The target is an OsmC family protein from Bacillaceae: MKFLIESDRVIAELPSGQMVISPTPGVGVRPYELFTSSLIGCGGTLLKTILEKKRVHYEKLEMEADSIRNPSQANRIEKITIKANIFSKNELTLAQREKISSLVIKNCGMIQSVLPAIQVDVLINMIHVNGEQE

The starting design is a 71-residue minibinder: SSEEDEDEIAWAIWSAVEDDTPETRAAFRRTVRRALAEGVSVDTIRRLARDVLMEEDALEAVEELLALARQ

The site is rich in positive charge. One stretch of the target runs from a helix bearing I50, K53 and K54 into a loop bearing R55, V56 and H57. Another runs from the N90–T93 loop into a helix bearing A95, Q96, K99, L103 and K106. The binder meets them with helix 1, the end of helix 3 and the loop after each.

All structures and binding outcomes here are computed, not measured. Each step alters the working design, the best one so far, and is judged against it.

## Step 1: E18R

Binding after E18R is predicted to be much weaker. In binder helix 1, E18 forms a salt bridge with target K54 and rests against target K99. Arginine reverses the charge beside these lysines, probably turning attraction into repulsion, although the variant cannot be placed reliably on the target. E18 stays.

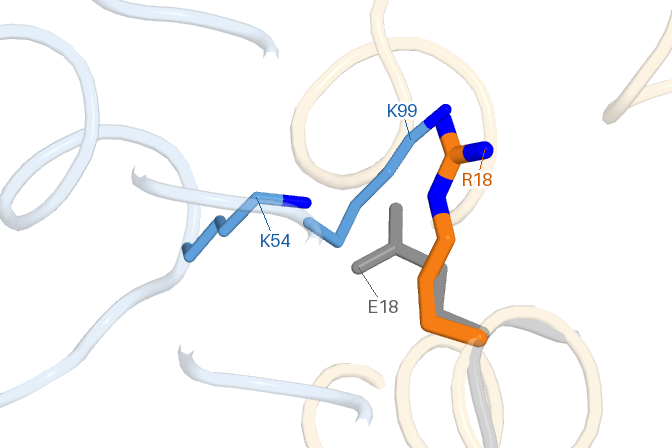
E18R overlaid on the earlier design's pose, with the old side chain in gray, the new one in orange and target K54 and K99 in blue. In every panel, a dashed line is a polar contact in that particular model; the text counts only contacts that most of the models share.

## Step 2: E6Q and E18Y

When E6Q and E18Y enter the working design, predicted binding declines. These helix 1 glutamates pair with target R55 and K54, respectively, and neutral replacements cannot form salt bridges. Lost attraction is a plausible cause, but the new pose is uncertain and neither substitution is tested alone. Both are dropped.

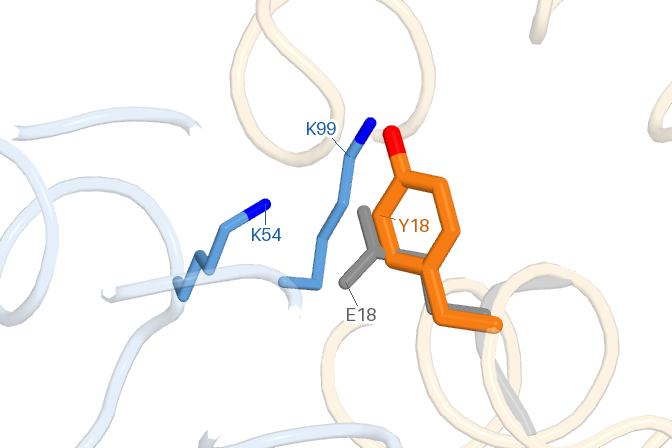
E18Y beside target K54 and K99.

## Step 3: V52W

V52W greatly weakens predicted binding. At the end of binder helix 3, V52 lies against target K54 and hydrogen-bonds to it through the backbone. No dependable pose emerges for the variant, but tryptophan may be too bulky for such a close approach. Valine is retained.

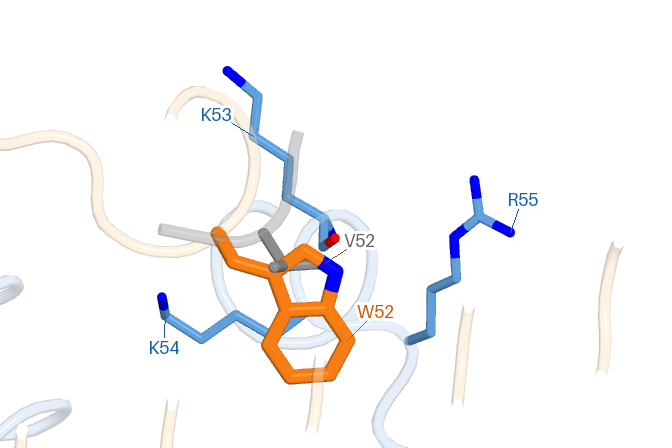
V52W with target K53, K54 and R55.

## Step 4: E18I

Following E18I, modelled binding is sharply reduced. Isoleucine offers a hydrocarbon surface but cannot replace the salt bridge to target K54, and its own contacts are unresolved. Together with the arginine and tyrosine variants, this suggests that negative charge matters at binder position 18, which remains glutamate.

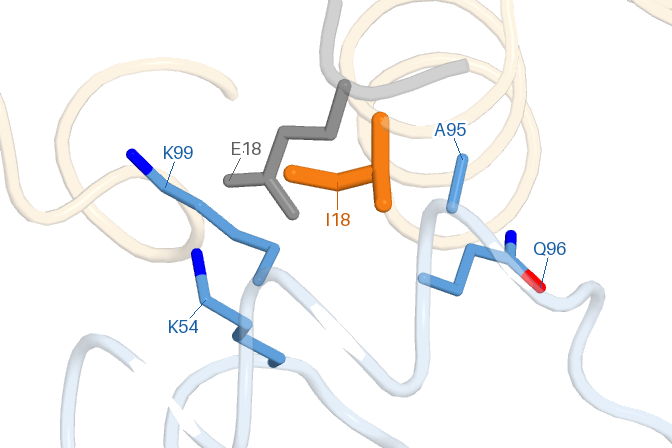
E18I among target K54, A95, Q96 and K99.

## Step 5: W14M

Bearing W14M, the binder is predicted to bind more strongly. In helix 1, W14 hydrogen-bonds to the backbone of target K54 and presses against target K54, V56, L92 and Q96. Methionine keeps only the packing with K54, and binder S15 loses its hydrogen bond to target Q96.

The contacts do not explain the gain; perhaps a slim, flexible side chain fits with less strain than a rigid ring. W14M joins the working design.

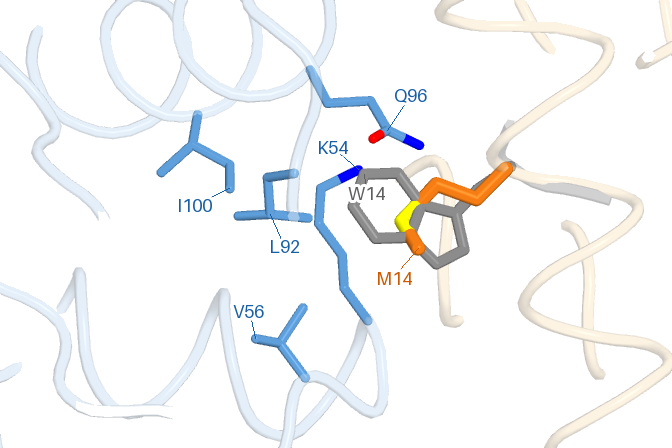
W14M with target K54, V56, L92, Q96 and I100.

## Step 6: E6K and S15N

Binding after E6K and S15N, both in helix 1, is predicted to be stronger. Where S15 only grazes target Q96, the longer asparagine forms a hydrogen bond. K6 gives up the salt bridge to target R55 and lies against it despite their like charges.

Meanwhile, binder E3 takes over the pairing with R55, binder R47 no longer holds its positive charge near that arginine, and binder D19 loses contact with target A95. The new bonds may outweigh the repulsion from K6, but neither substitution can be credited alone. Both are kept.

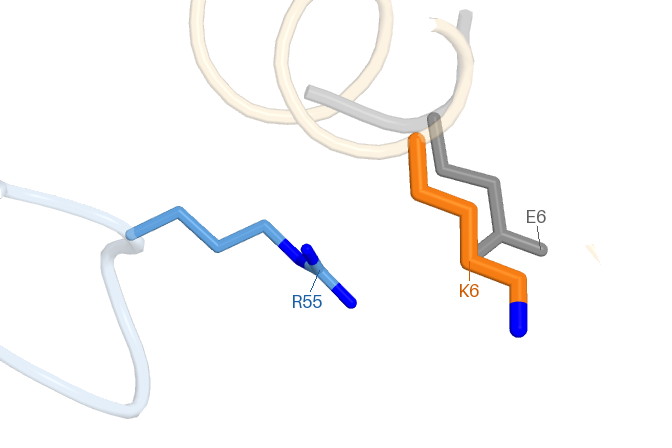
E6K beside target R55.

## Step 7: M14F and M54F

When M14F and M54F are introduced, computed binding declines steeply. In the working design, M14 touches target K54 and Q96, while M54, in the loop after helix 3, touches target I50, K53 and L103. A rigid ring might crowd either spot, but without a trustworthy pose or separate tests, the cause stays open. Neither is adopted.

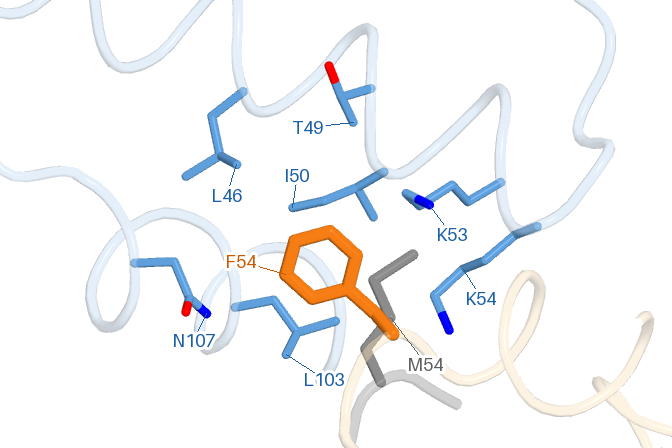
M54F amid target residues including I50, K53, K54 and L103.

## Step 8: L48Q and D51F

L48Q and D51F together greatly weaken predicted binding. These helix 3 positions are at the edge of the interface, with L48 brushing target R55 and D51 brushing target K53. Such faint contacts explain little, and the variant's placement is uncertain. Losing a leucine might loosen the fold, while losing an aspartate might lessen attraction to this basic site. The pair is discarded.

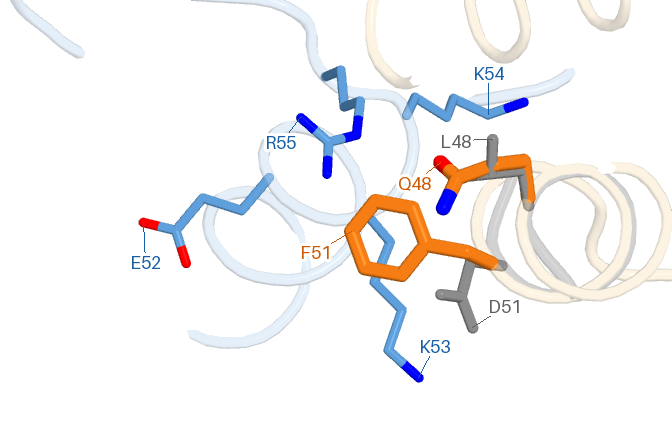
L48Q and D51F overlaid on the earlier design's pose, with target E52, K53, K54 and R55.

## Step 9: M54Q and E55Y

Following M54Q and E55Y, predicted binding is much reduced. In this binder loop, glutamine puts a polar group where methionine meets target I50, K53 and L103, and tyrosine removes the charge that pairs with target K99 and K106. Either could be costly, and there is no reliable pose to distinguish them. The working design is unchanged.

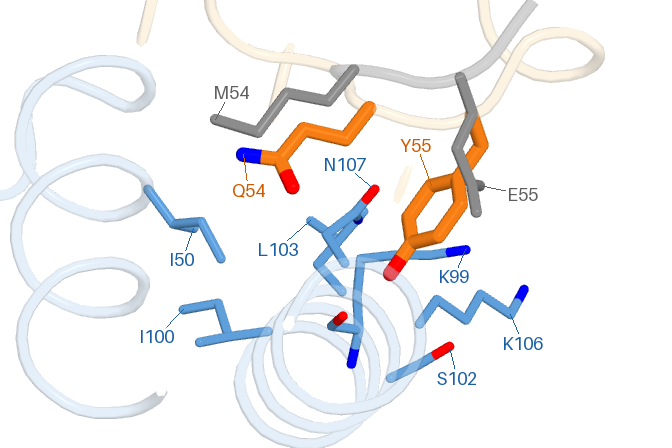
M54Q and E55Y overlaid on the earlier design's pose, near target I50, K99, L103 and K106.

## Step 10: L53S

Bearing L53S, the binder is expected to bind far less strongly. This loop leucine hardly reaches target K54, and serine makes no lasting contact, so the interface offers no clear explanation. Leucine may instead brace the loop and position its neighbours. L53 stays.

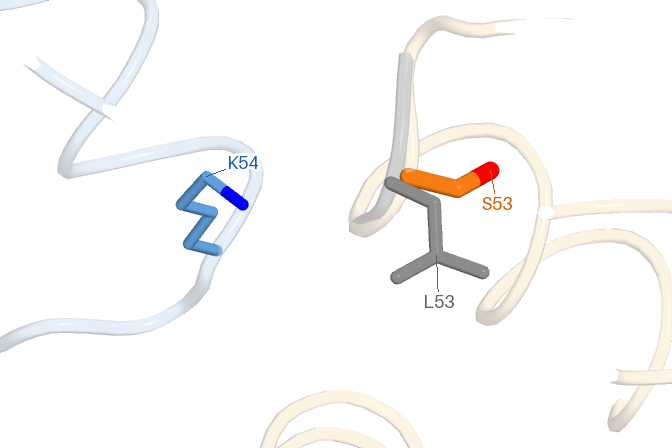
L53S near target K54.

## Step 11: M54F and A58E

Binding after M54F and A58E is computed to be stronger. F54 preserves methionine's contacts with target I50, K53 and L103 and adds target K54. In helix 4, A58 has no persistent partner, whereas E58 forms a salt bridge with target K99. Binder K6 and A10 also ease away from target R55.

An aromatic ring suits aliphatic side chains and lysine stems, and glutamate suits a lysine's charged tip. Since M54F also appears in step 7, either M14F may be the liability there or A58E may compensate here. M54F and A58E are carried forward together.

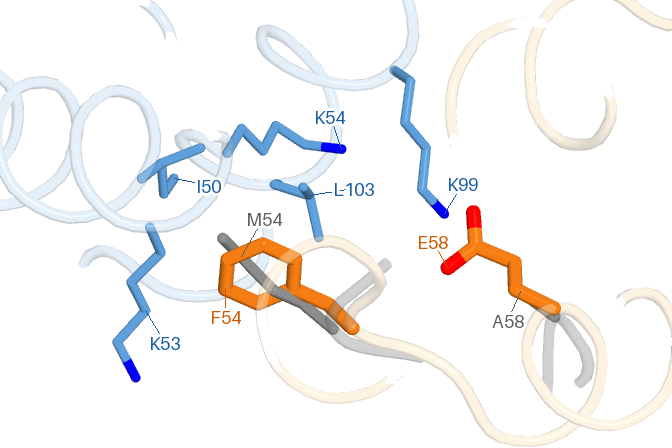
M54F and A58E with target I50, K53, K54, K99 and L103.

## Step 12: L48D

When L48D enters the working design, predicted binding falls sharply. L48 in helix 3 only skims target R55, and aspartate, despite its complementary charge, finds no stable partner. The contacts leave the loss unexplained, though both polar replacements tried here fit the idea that leucine supports the binder's own packing. L48 is retained.

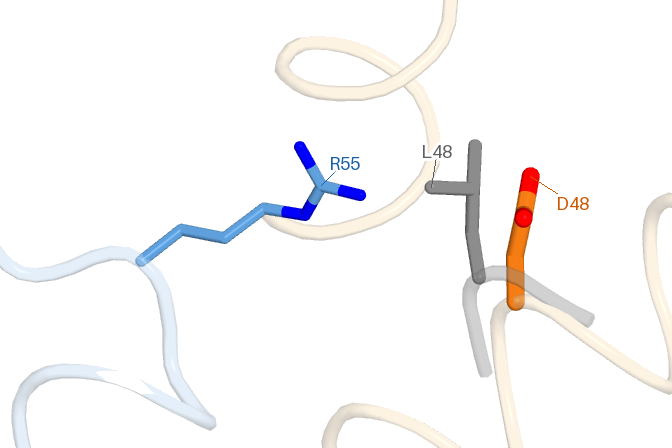
L48D near target R55.

## Step 13: E55Y and E58Y

E55Y and E58Y greatly weaken modelled binding. In the loop, E55 forms salt bridges with target K99 and K106, whereas Y55 merely grazes K106. In helix 4, Y58 trades a salt bridge with target K99 for a hydrogen bond. Neutral tyrosines appear to be poor substitutes for acids facing these lysines, so both glutamates stay.

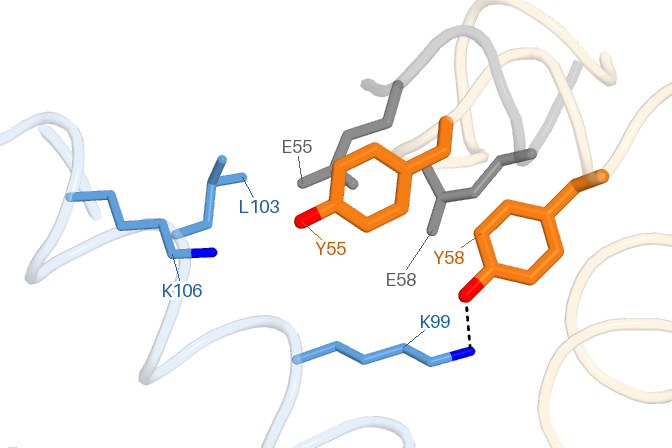
E55Y and E58Y with target K99, L103 and K106.

## Step 14: V52A

Following V52A, predicted binding is greatly reduced. Alanine keeps the backbone hydrogen bond to target K54 but loses the packing against it. The adjacent binder loop also shifts: F54 leaves target I50, K53 and K54, while L53 moves onto target I50 and K53. Binder E18 gains contact with target K99.

With tryptophan also faring badly, valine seems the size needed to seat this loop, and it remains.

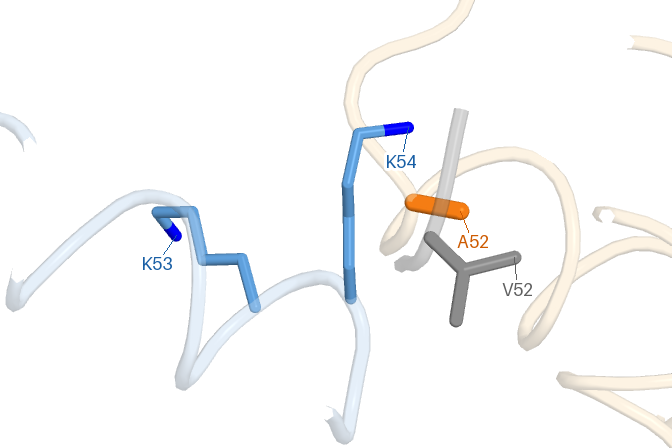
V52A beside target K53 and K54.

## Step 15: W11T

Bearing W11T, the binder is predicted to bind much less strongly. From helix 1, W11 spreads across target V56, N90, E91 and L92 and hydrogen-bonds to the backbone of target R55. Threonine sustains none of this, probably because it is too short to span the two target loops. W11 is kept.

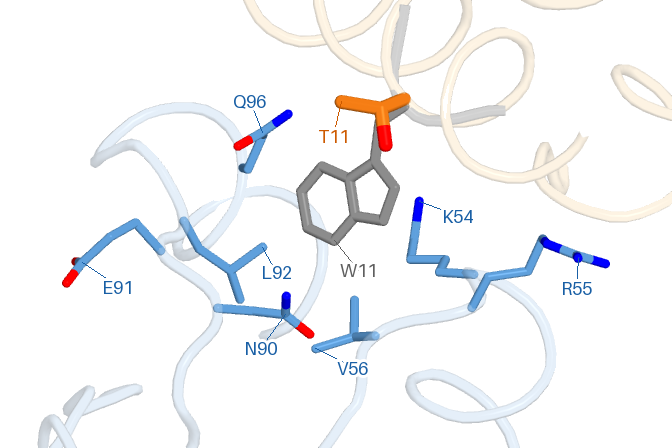
W11T with target residues including R55, V56, N90, E91 and L92.

## Step 16: D51Q

Binding after D51Q is predicted to be stronger. D51 in helix 3 scarcely meets target K53. Glutamine lies along that lysine and hydrogen-bonds to its backbone and to target R55, while binder K6 returns to the side of the like-charged R55.

The gain probably reflects glutamine's longer reach and its amide, which can donate hydrogen bonds as well as accept them. D51Q joins the working design.

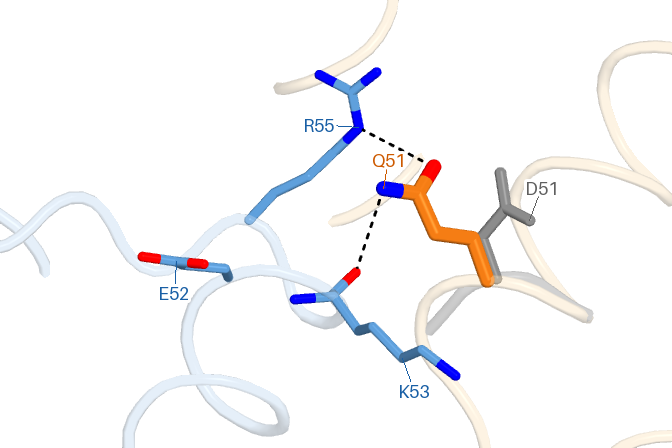
D51Q with target E52, K53 and R55.

## Step 17: E3I and F54Y

When E3I and F54Y are introduced, computed binding drops steeply. Near the binder's N-terminus, I3 forfeits the salt bridge to target R55. In the loop, Y54 still meets target K53, K54 and L103 but loses I50, perhaps because its hydroxyl suits that nonpolar surface poorly. Binder Q51 also loses its bond to the target K53 backbone, and binder K6 leaves R55. Either substitution could be responsible, and neither is kept.

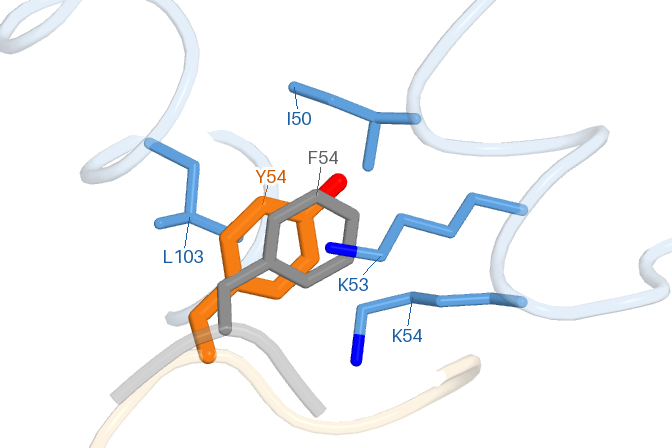
F54Y among target I50, K53, K54 and L103.

## Step 18: A10Y and Q51Y

A10Y and Q51Y greatly weaken predicted binding. In helix 1, Y10 leans on target R55, which alanine hardly reaches. However, Y51 gives up glutamine's hydrogen bonds and only brushes target K53. Binder D7 loses its hydrogen bond to target H57, and binder K6 parts from R55. The large rings may disrupt the polar network around that arginine. Both are dropped.

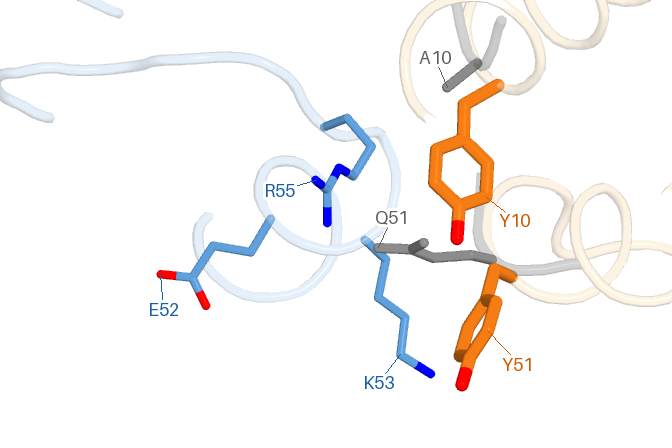
A10Y and Q51Y with target E52, K53 and R55.

## Step 19: A10L

Following A10L, modelled binding is much reduced. A10 makes only glancing contact with target R55, and the leucine variant cannot be positioned with confidence, so contacts give no explanation. There may be room for only a small side chain here, which would also fit the tyrosine variant. A10 stays.

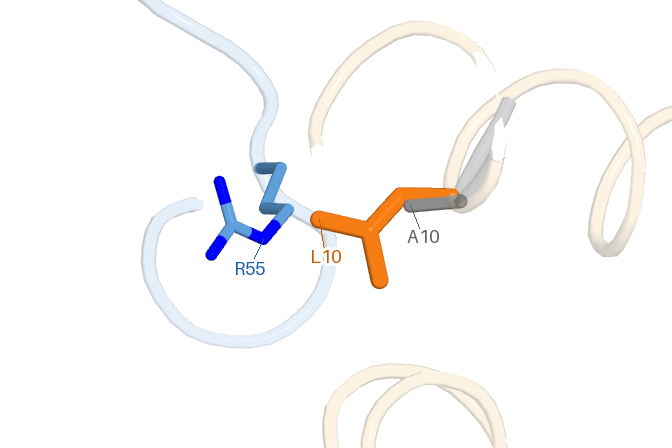
A10L overlaid on the earlier design's pose, beside target R55.

## The final design and what the target favors

The best design overall carries E6K, W14M, S15N, D51Q, M54F and A58E: SSEEDKDEIAWAIMNAVEDDTPETRAAFRRTVRRALAEGVSVDTIRRLARQVLFEEDELEAVEELLALARQ

It is predicted to bind far more strongly than the starting design, and its interface is modelled with confidence.

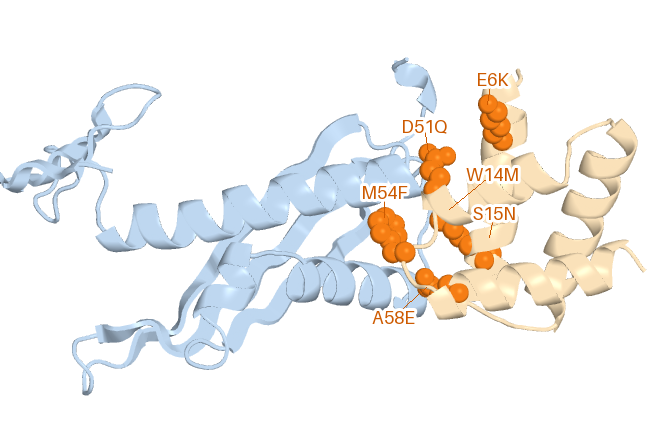
The final complex, with the target in pale blue, the binder in pale orange and side chains that differ from the start as orange spheres.

The predictions favor acidic side chains placed where they can reach the target's basic ones: binder E3 and D7 at target R55, E18 at target K54, E55 at target K99 and K106, and E58 at target K99. Charge alone is not enough, since aspartate fares poorly at binder position 48 and is bettered by glutamine at 51. Amides suit the hydrogen-bonding positions, with Q51 facing target K53 and R55, and N15 facing target Q96.

For packing, the predictions favor a binder with a broad tryptophan at 11, a flexible methionine at 14, a compact valine at 52 and a nonpolar phenylalanine at 54. Support for F54 and E58, as for K6 and N15, comes from paired substitutions.

They argue against removing the binder's acids at 18, 55 and 58, shrinking W11, resizing V52 or enlarging A10. They also disfavor polar replacements for L48 and L53, which hardly meet the target but may hold the binding surface in shape.